Side-chain changes in a nanobody directed at a bacterial oxygenase ferredoxin

The starting design is a nanobody of 124 residues, modelled against the ferredoxin subunit of a bacterial non-heme iron oxygenase. None of the binders described here has been made or assayed, so every structure and every effect on binding is a prediction.

Target sequence: MAEWVQATTVDAVPEGGGVEVTVNGRIVAVFRVGEEFFALDGICPHAGGPLGKGRLDGTVVTCPWHGWQFDVRTGEHCLNPNICQASFPVKVEDGKVFVQL

Starting nanobody: QVQLVESGGSLVQPGGSLRLSCAASGRTFRIKVMGWFRQAPGKEREFVAAININGGSTNYADSAKGRFTLSRDNTKNTVYLQMNSLKPDDTAVYYCAATHYANPPTSESDYKYWGQGTQVTVSS

The two are predicted to dock like this:
């Protein structure tokens, strides 16, 4: 089993939004939808834009560079699901957000 | 197109053990989670357990915790449910299910692919 690594804290992730963090040398986007958290590779596959800084509408994040949209639960591009961003399991313990890379 | 095929359902006595298998075939590259639901006669289908097949994170229903264990063999696109200390209340058709979600969800509406089910009967 891959190890859980702390990526951030609950308070650091705005509800209905996301943050960009570095976890073990990897850029990860962490999103908060209500009380749920989701994690994607933070580098948009189109041109490398920062997904963690994208607008989050429900479960859909929009990359701020060229507007590509991804479902944060699956990492799939909303119009072409064959385009898929890496997605990672997330858990919350004691106000800390962990990801499994 | 993805097909899920369950096996291992059987008649066992209370306190016994059983191992279910689910093999995935077809266009499996997008499957991140595989898991198990069950449906007893006259009841709604309910979540049992699920595993992320890449990193191994799991989610278990309360009724399964401590008695059931998920494992995976990614070289065969197969997940296993080891069921120990079986009780008559565990009698059900067990369905394999799969989804593109990374966190193992508990709602059946979040699972995209379903097997045909395998019967488990625990009878005293």
């Amino acid at each position: 089993m891959a190890e859980w690594v702390q990526a951030t804290t609950v308070d650091a992730v705005p509800e209905g939004g996301g943050v960009e963090v570095t976890v073990n040398g990897r850029i990860v986007a962490v999103f908060r939808v209500g009380e749920e958290f989701f994690a994607l590779d933070g580098i948009c596959p189109h041109a490398g834009g920062p997904l963690g800084k994208g607008r989050l509408d429900g479960t859909v994040v929009t990359c701020p560079w060229h507007g590509w949209q991804f479902d944060v639960r699956t990492g799939e591009h909303c119009l072409n699901p064959n385009i898929c961003q890496a997605s990672f399991p997330v858990k919350v313990e004691d106000g800390k957000v962990f990801v499994q890379l | 197109q993805v097909q899920l095929v369950e096996s291992g359902g059987s008649l066992v006595q209370p306190g016994g053990s059983l191992r279910l298998s689910c093999a995935a075939s077809g266009r499996t590259f997008r499957i991140k989670v595989m898991g198990w639901f069950r449906q007893a006669p006259g009841k709604e289908r309910e979540f049992v357990a699920a595993i992320n097949i890449n990193g191994g994170s799991t989610n278990y229903a309360d009724s399964a915790k401590g008695r059931f264990t998920l494992s995976r063999d990614n070289t065969k696109n197969t997940v296993y449910l080891q069921m120990n200390s079986l009780k008559p209340d565990d009698t059900a058709v067990y369905y394999c299910a799969a989804t593109h979600y990374a966190n193992p969800p508990t709602s059946e509406s979040d699972y995209k692919y379903w097997g045909q089910g395998t019967q488990v009967t625990v009878s005293s």

Residues are numbered sequentially along each chain, without an antibody numbering scheme. All three binding loops meet the target, at a site made of loops and adjoining strands. In CDR1, Arg30 lies against the target's Pro81 and hydrogen-bonds to its backbone, while Lys32 bonds to the backbone of Thr74. In CDR2, Asn52 touches the target's Pro89, Gly55 forms a main-chain hydrogen bond with Ala2, and Ser57 rests on Trp4 and Pro89. In CDR3, His100 contacts the target's Thr74 and Glu76, Tyr101 lies along Arg73 and Thr74, Ala102 sits against Ser87 and Phe88, and Asn103 reaches Pro89 and the backbone of Val90.

Each round makes one change to the baseline, meaning the best design so far, and is judged against it. Changes always refer to the nanobody.

The first round, Asn103→Gln in CDR3, is predicted to impair binding. The asparagine touches the target's Pro89 and hydrogen-bonds to the backbone of Val90, whereas the glutamine variant cannot be placed reliably on the target. Glutamine keeps the amide but carries it one carbon further out, which may spoil the geometry of a bond to a fixed backbone partner. Asn103 stays.

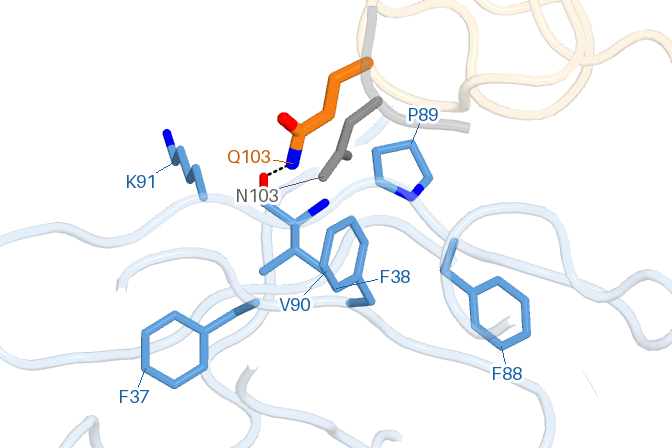
Asn103→Gln near the target's Phe37, Pro89 and Val90, with the old side chain in gray, the new one in orange and target residues in blue. Dashes in these pictures mark polar contacts in a single prediction; the text follows the consensus of the predictions, so the two can differ.

With Gly55→Phe in CDR2, predicted affinity increases. Glycine offers only its main-chain bond to the target's Ala2. The phenyl ring lies against Ala2, Phe88, Pro89, Gln100 and Leu101, and the residue's backbone now bonds to Gln100. Covering this largely nonpolar patch probably outweighs the loss of Arg30's close contact with Pro81 elsewhere. The Phe55 design becomes the baseline.

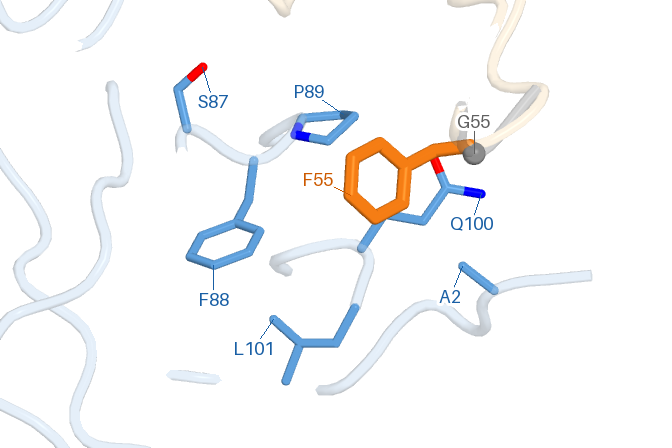
Gly55→Phe with the target's Ala2, Phe88, Pro89, Gln100 and Leu101.

Ala102→Leu, in CDR3, scores far below this baseline. The alanine's methyl group fits against the target's Ser87 and Phe88, and with leucine no dependable binding mode emerges. The likely reason is a shortage of room, since a nonpolar side chain helps only where the surface can accommodate it. Alanine is retained.

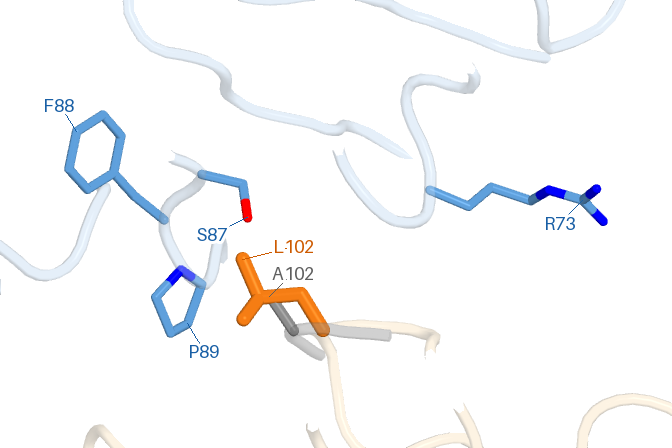
Ala102→Leu beside the target's Arg73, Ser87 and Phe88.

Next, Tyr101→Arg in CDR3 leaves computed binding about the same. Tyrosine hydrogen-bonds to the target's Arg73 and lies along Arg73 and Thr74. Arginine still leans on Arg73 and gains a salt bridge with Glu36, but it also brings its positive charge close to that of Arg73. Elsewhere, the binder's Arg30 regains Pro81, while Asn103 loses a bond to the backbone of Phe37 that it makes in the baseline. Gains and losses appear to cancel, and Tyr101 remains.

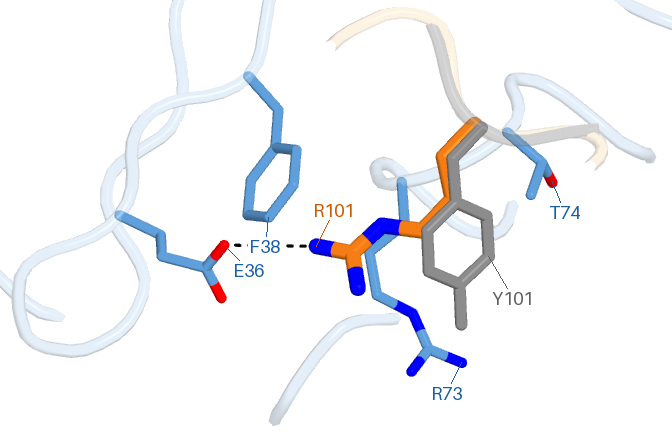
Tyr101→Arg with the target's Glu36, Arg73 and Thr74.

Computed binding goes down sharply with Arg30→Tyr in CDR1. In the current baseline, the arginine forms a salt bridge with the target's Glu76, and the tyrosine variant has no well-defined position on the target. A neutral, rigid ring cannot reproduce that charge pairing, although lost charge and altered shape cannot be separated here. The change is discarded.

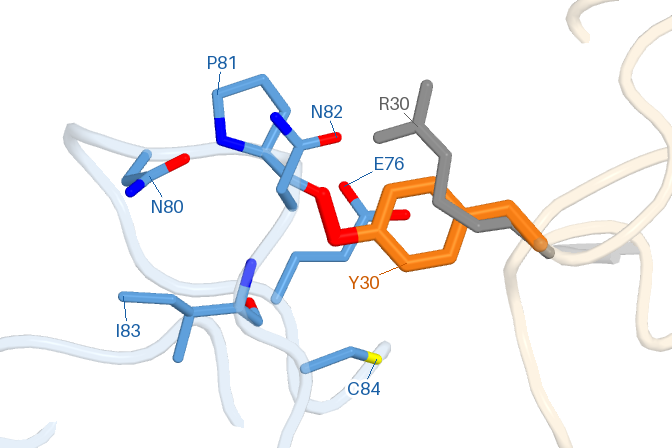
Arg30→Tyr near the target's Glu76, Pro81 and Asn82.

The design carrying Lys32→Arg, also in CDR1, is predicted to bind more weakly. Both side chains hydrogen-bond to the backbone of the target's Thr74, so the local contacts do not explain the difference. The one visible loss is in CDR2, where Ser57 gives up its baseline bond to the target's Gln100. The broader guanidinium group may shift the fit a little, and lysine is kept.

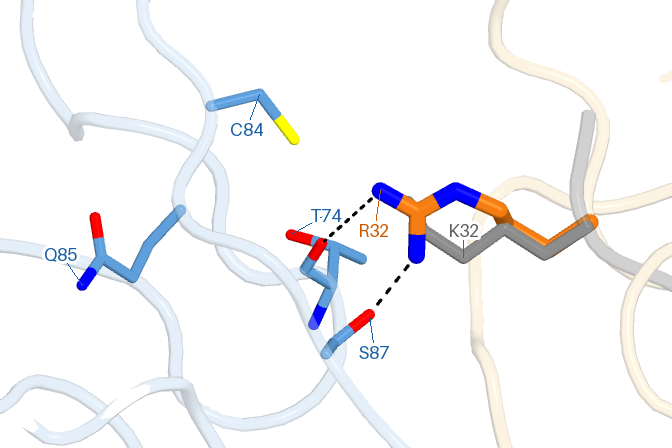
Lys32→Arg with the target's Thr74, Cys84 and Ser87.

Ser57→Ala, in CDR2, is predicted to improve binding. Serine touches the target's Trp4 and hydrogen-bonds to Gln100. Alanine gives up that bond but contacts both Trp4 and Pro89. The binder's Asn52 also settles against Pro89, while Phe55 loses its backbone bond to Gln100. A small nonpolar group seems to suit these two rings better than a hydroxyl, which must shed water to approach them. Ala57 joins Phe55 in the baseline.

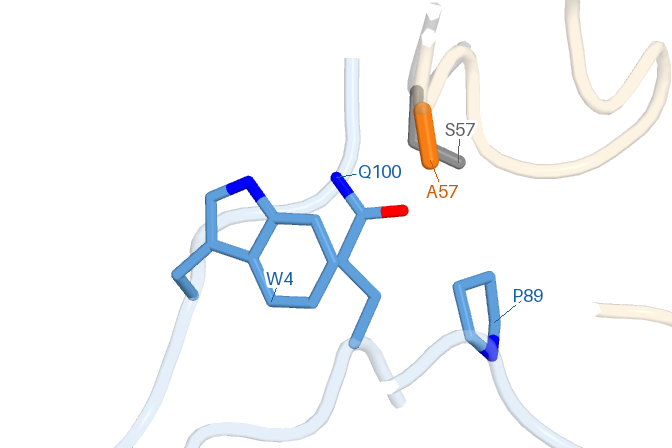
Ser57→Ala with the target's Trp4, Pro89 and Gln100.

For Asn103→Arg, predicted affinity decreases greatly. In this baseline, the asparagine touches the target's Val90 and hydrogen-bonds to the backbones of both Phe37 and Val90, which lie in strands. The arginine variant yields no trustworthy complex. As with glutamine, a longer side chain probably overshoots partners that a short amide reaches well, and the baseline stands.

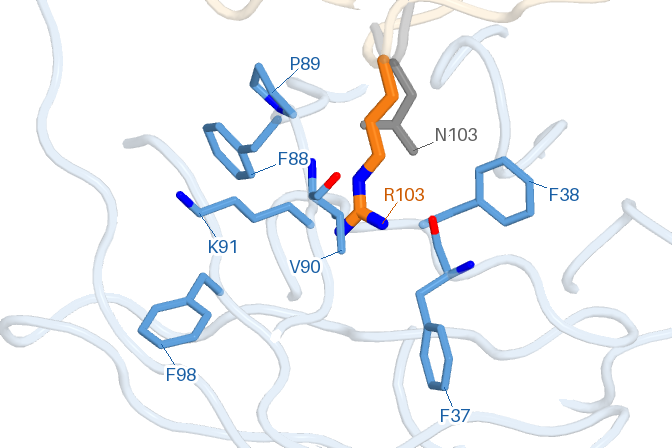
Asn103→Arg laid onto the earlier design's pose, near the target's Phe37, Pro89 and Val90.

Gly56→Trp, in CDR2, scores below the baseline. Glycine only grazes the target's Met1 and Gln100, whereas tryptophan lies against Met1 and makes a backbone hydrogen bond to Gln100. These added contacts do not account for the result. A chain terminus may be too mobile to reward a large ring, or the loop may need glycine's conformational freedom. Gly56 is left in place.

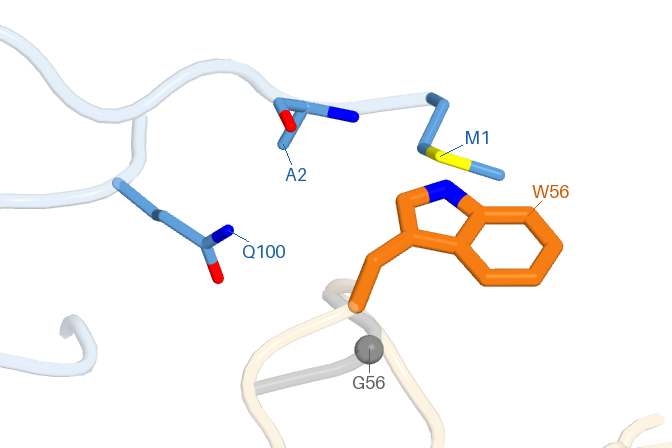
Gly56→Trp beside the target's Met1, Ala2 and Gln100.

With Lys32→His, computed binding goes down. The shorter histidine bonds to the target's Ser87 in place of the Thr74 backbone. The binder's Ala102 loses contact with Phe88, although Phe55 recovers its backbone bond to Gln100. Taken with the arginine result, this suggests that the slender, flexible lysine fits here in a way that neither positive charge nor hydrogen bonding alone reproduces. Lys32 carries forward.

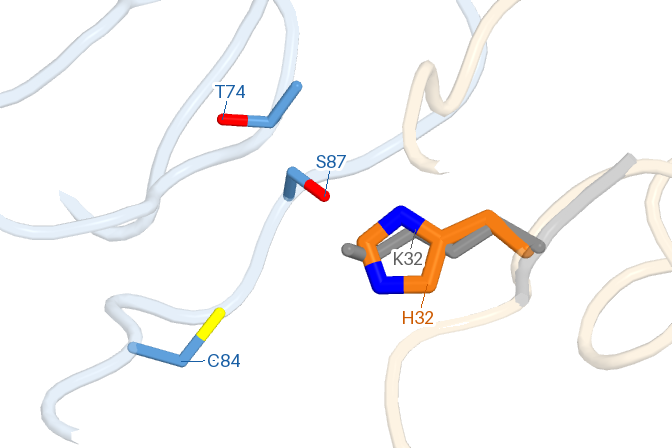
Lys32→His with the target's Thr74, Cys84 and Ser87.

Tyr101→Ser is predicted to weaken binding. Serine still touches the target's Arg73 and bonds to its backbone, but the tyrosine's contact with Thr74 is gone. Phe55 again regains its bond to Gln100, without rescuing the design. Since arginine is tolerated here and serine is less so, the position probably needs a side chain long enough to lie along Arg73 and reach a further partner. Tyrosine stays.

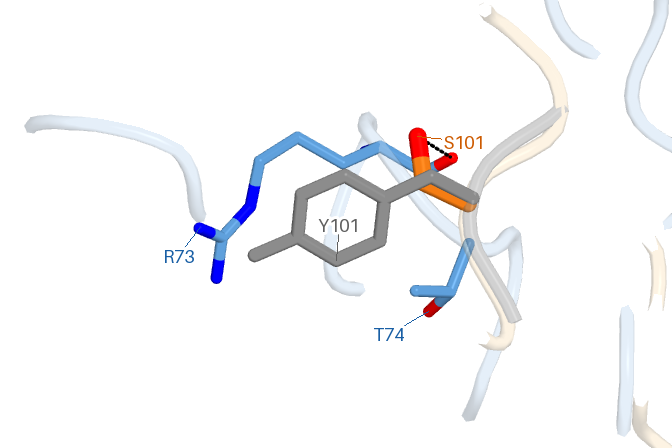
Tyr101→Ser with the target's Arg73 and Thr74.

Predicted affinity decreases with His100→Asp in CDR3. Histidine rests on the target's Thr74 and Glu76 and hydrogen-bonds to the latter. Aspartate keeps only the Thr74 contact and puts a negative charge beside the Glu76 carboxylate. Trading a hydrogen bond for repulsion is a plausible cause, and the change is not adopted.

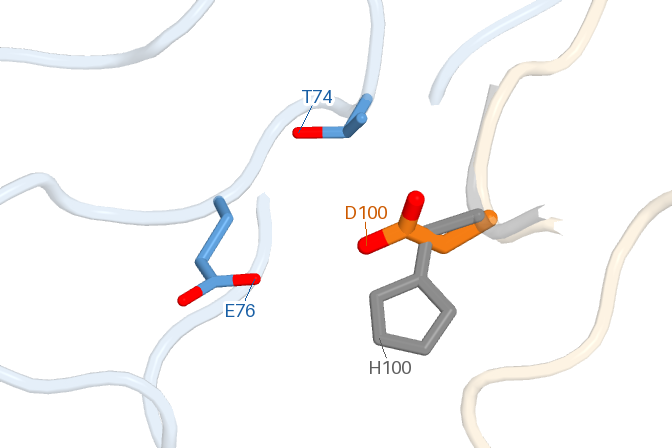
His100→Asp beside the target's Thr74 and Glu76.

The Asn103→Tyr variant is predicted to bind much more weakly. The asparagine's bonds to the target's Phe37 and Val90 backbones have no counterpart to inspect, because the variant does not settle into a credible orientation. An aromatic ring is presumably too bulky for this spot, and its distant hydroxyl is a poor substitute for the amide. Asparagine remains.

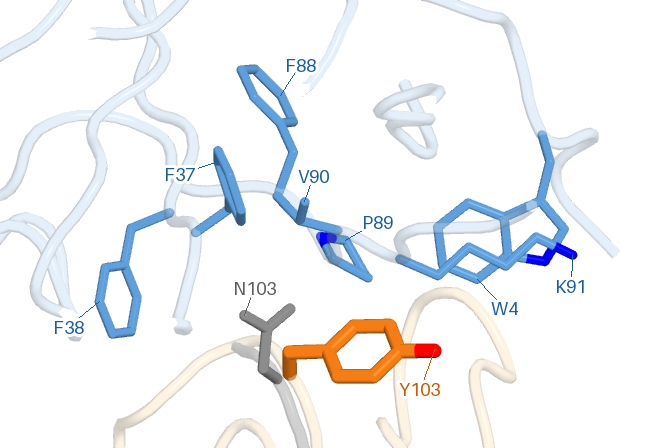
Asn103→Tyr laid onto the earlier design's pose, near the target's Phe37, Phe38, Pro89 and Val90.

Phe55→Ile scores far below the baseline. Phenylalanine spans the target's Ala2, Phe88, Pro89, Gln100 and Leu101, while isoleucine leaves the arrangement of the complex uncertain. Hydrophobicity alone is evidently insufficient. Because the original glycine did support a defined pose, the trouble may be isoleucine's branching next to the backbone, as well as the loss of a flat ring. Phe55 is kept.

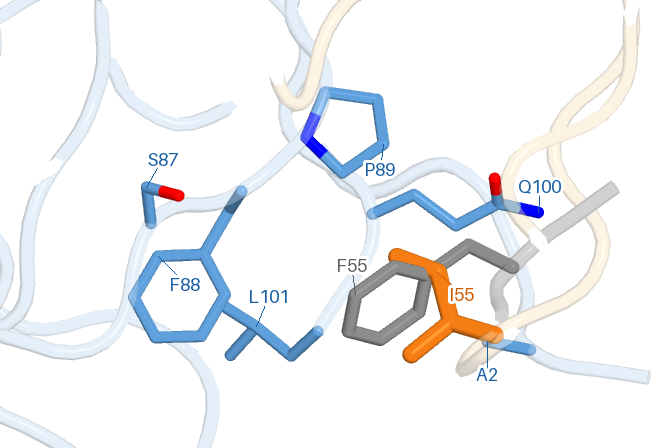
Phe55→Ile with the target's Ala2, Phe88, Pro89, Gln100 and Leu101.

Asn103→Asp is predicted to impair binding severely, and again no reliable pose is found. Aspartate is almost the same size as asparagine, so bulk is an unlikely explanation. Its carboxylate can accept hydrogen bonds but cannot donate them, and it would bring a charge up against the backbone of the target's Phe37 and Val90. All four substitutions here fit a need for both the length and the neutral amide of asparagine, which is retained.

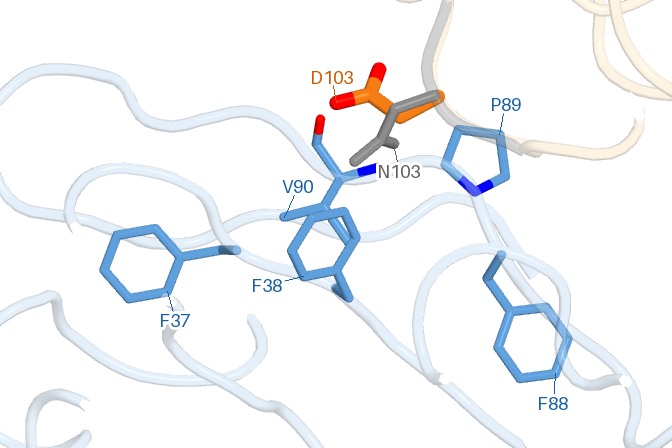
Asn103→Asp laid onto the earlier design's pose, near the target's Phe37, Pro89 and Val90.

On making Ala57→Thr, computed binding goes down. Threonine preserves the contacts with the target's Trp4 and Pro89 and adds a hydrogen bond to Gln100, but the binder's Asn52 loses its contact with Pro89. Serine shows the same pairing of a Gln100 bond with an absent Asn52 contact. A hydroxyl here thus seems to cost more in close fit than its bond returns, and alanine stays.

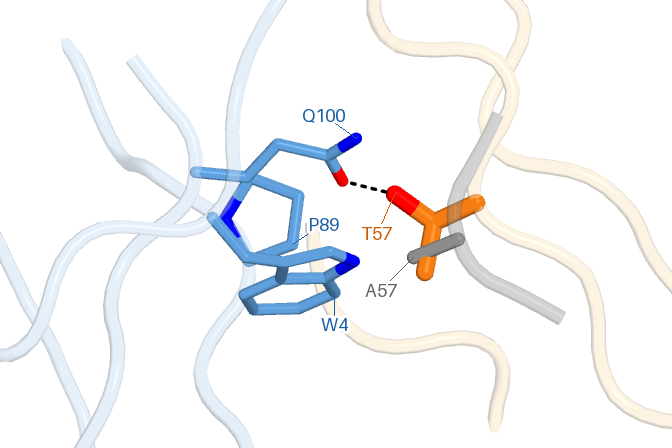
Ala57→Thr with the target's Trp4, Pro89 and Gln100.

His100→Leu gives a design predicted to bind more weakly. Leucine touches the target's Thr74 but does not engage Glu76, and the binder's Ala102 loses its main-chain bond to Arg73. Leucine is uncharged, so repulsion is not needed to lower the outcome at this position. What it shares with aspartate is the missing bond to Glu76, which is probably histidine's main contribution. His100 is retained.

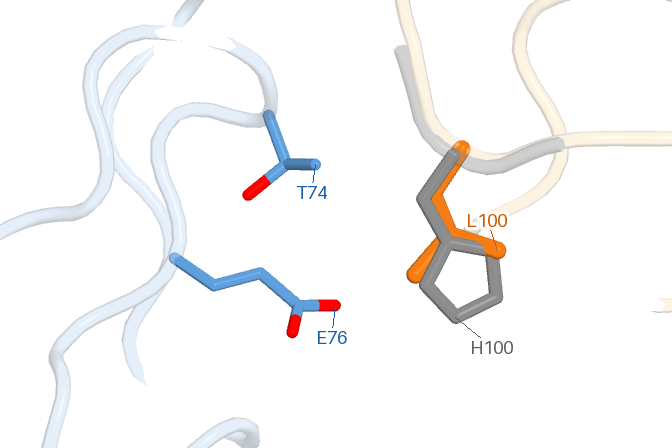
His100→Leu beside the target's Thr74 and Glu76.

With Pro105→Thr in CDR3, predicted affinity increases. Neither residue makes a persistent contact with the target. Elsewhere, the binder's Asp110 comes near the like-charged Glu36, and His100 lies less closely against Glu76 while keeping its hydrogen bond. Neither shift explains the gain. Removing proline's backbone constraint may let the loop sit more comfortably, though this is conjecture. Thr105 is carried forward.

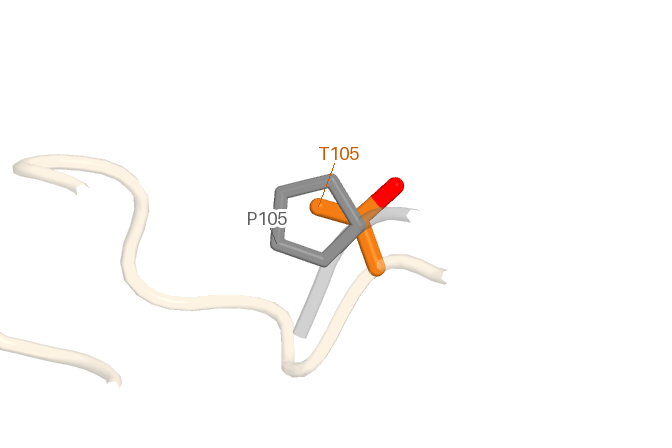
Pro105→Thr, with no target residue close enough to be drawn.

The best design overall is therefore Gly55→Phe + Ser57→Ala + Pro105→Thr. It scores far above the starting design, and its interface is predicted with confidence.

Final nanobody: QVQLVESGGSLVQPGGSLRLSCAASGRTFRIKVMGWFRQAPGKEREFVAAININFGATNYADSAKGRFTLSRDNTKNTVYLQMNSLKPDDTAVYYCAATHYANPTTSESDYKYWGQGTQVTVSS

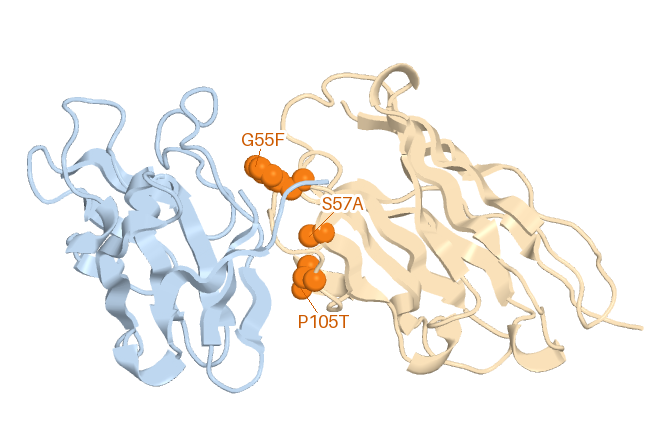
The final complex, with the target in pale blue, the binder in pale orange and the side chains that differ from the start as orange spheres.

On this target, the predictions favor a binder that combines a shaped nonpolar contact in CDR2 with closely matched polar contacts in the other loops. Position 55 suits a flat aromatic ring across the target's Ala2, Phe88, Pro89, Gln100 and Leu101, and position 57 a methyl group against Trp4 and Pro89, with glycine left between them. In CDR3, the preferred residues are histidine at 100 to bond with Glu76, a long side chain such as tyrosine or arginine at 101 along Arg73, alanine at 102 against Ser87 and Phe88, and asparagine at 103 for the backbones of Phe37 and Val90. Threonine is favored over proline at 105, away from direct contact. CDR1 does best with lysine at 32 for the Thr74 backbone and arginine at 30, which in the final model contacts Pro81 and Asn82.

The predictions argue most strongly against tyrosine at 30, isoleucine at 55, leucine at 102 and replacing Asn103. They also disfavor a hydroxyl at 57, tryptophan at 56, a small residue at 101 and a side chain at 100 that cannot bond to the target's Glu76. An added contact or hydrogen bond is not in itself enough to improve modelled binding, which appears to depend on how well each side chain fits the space available.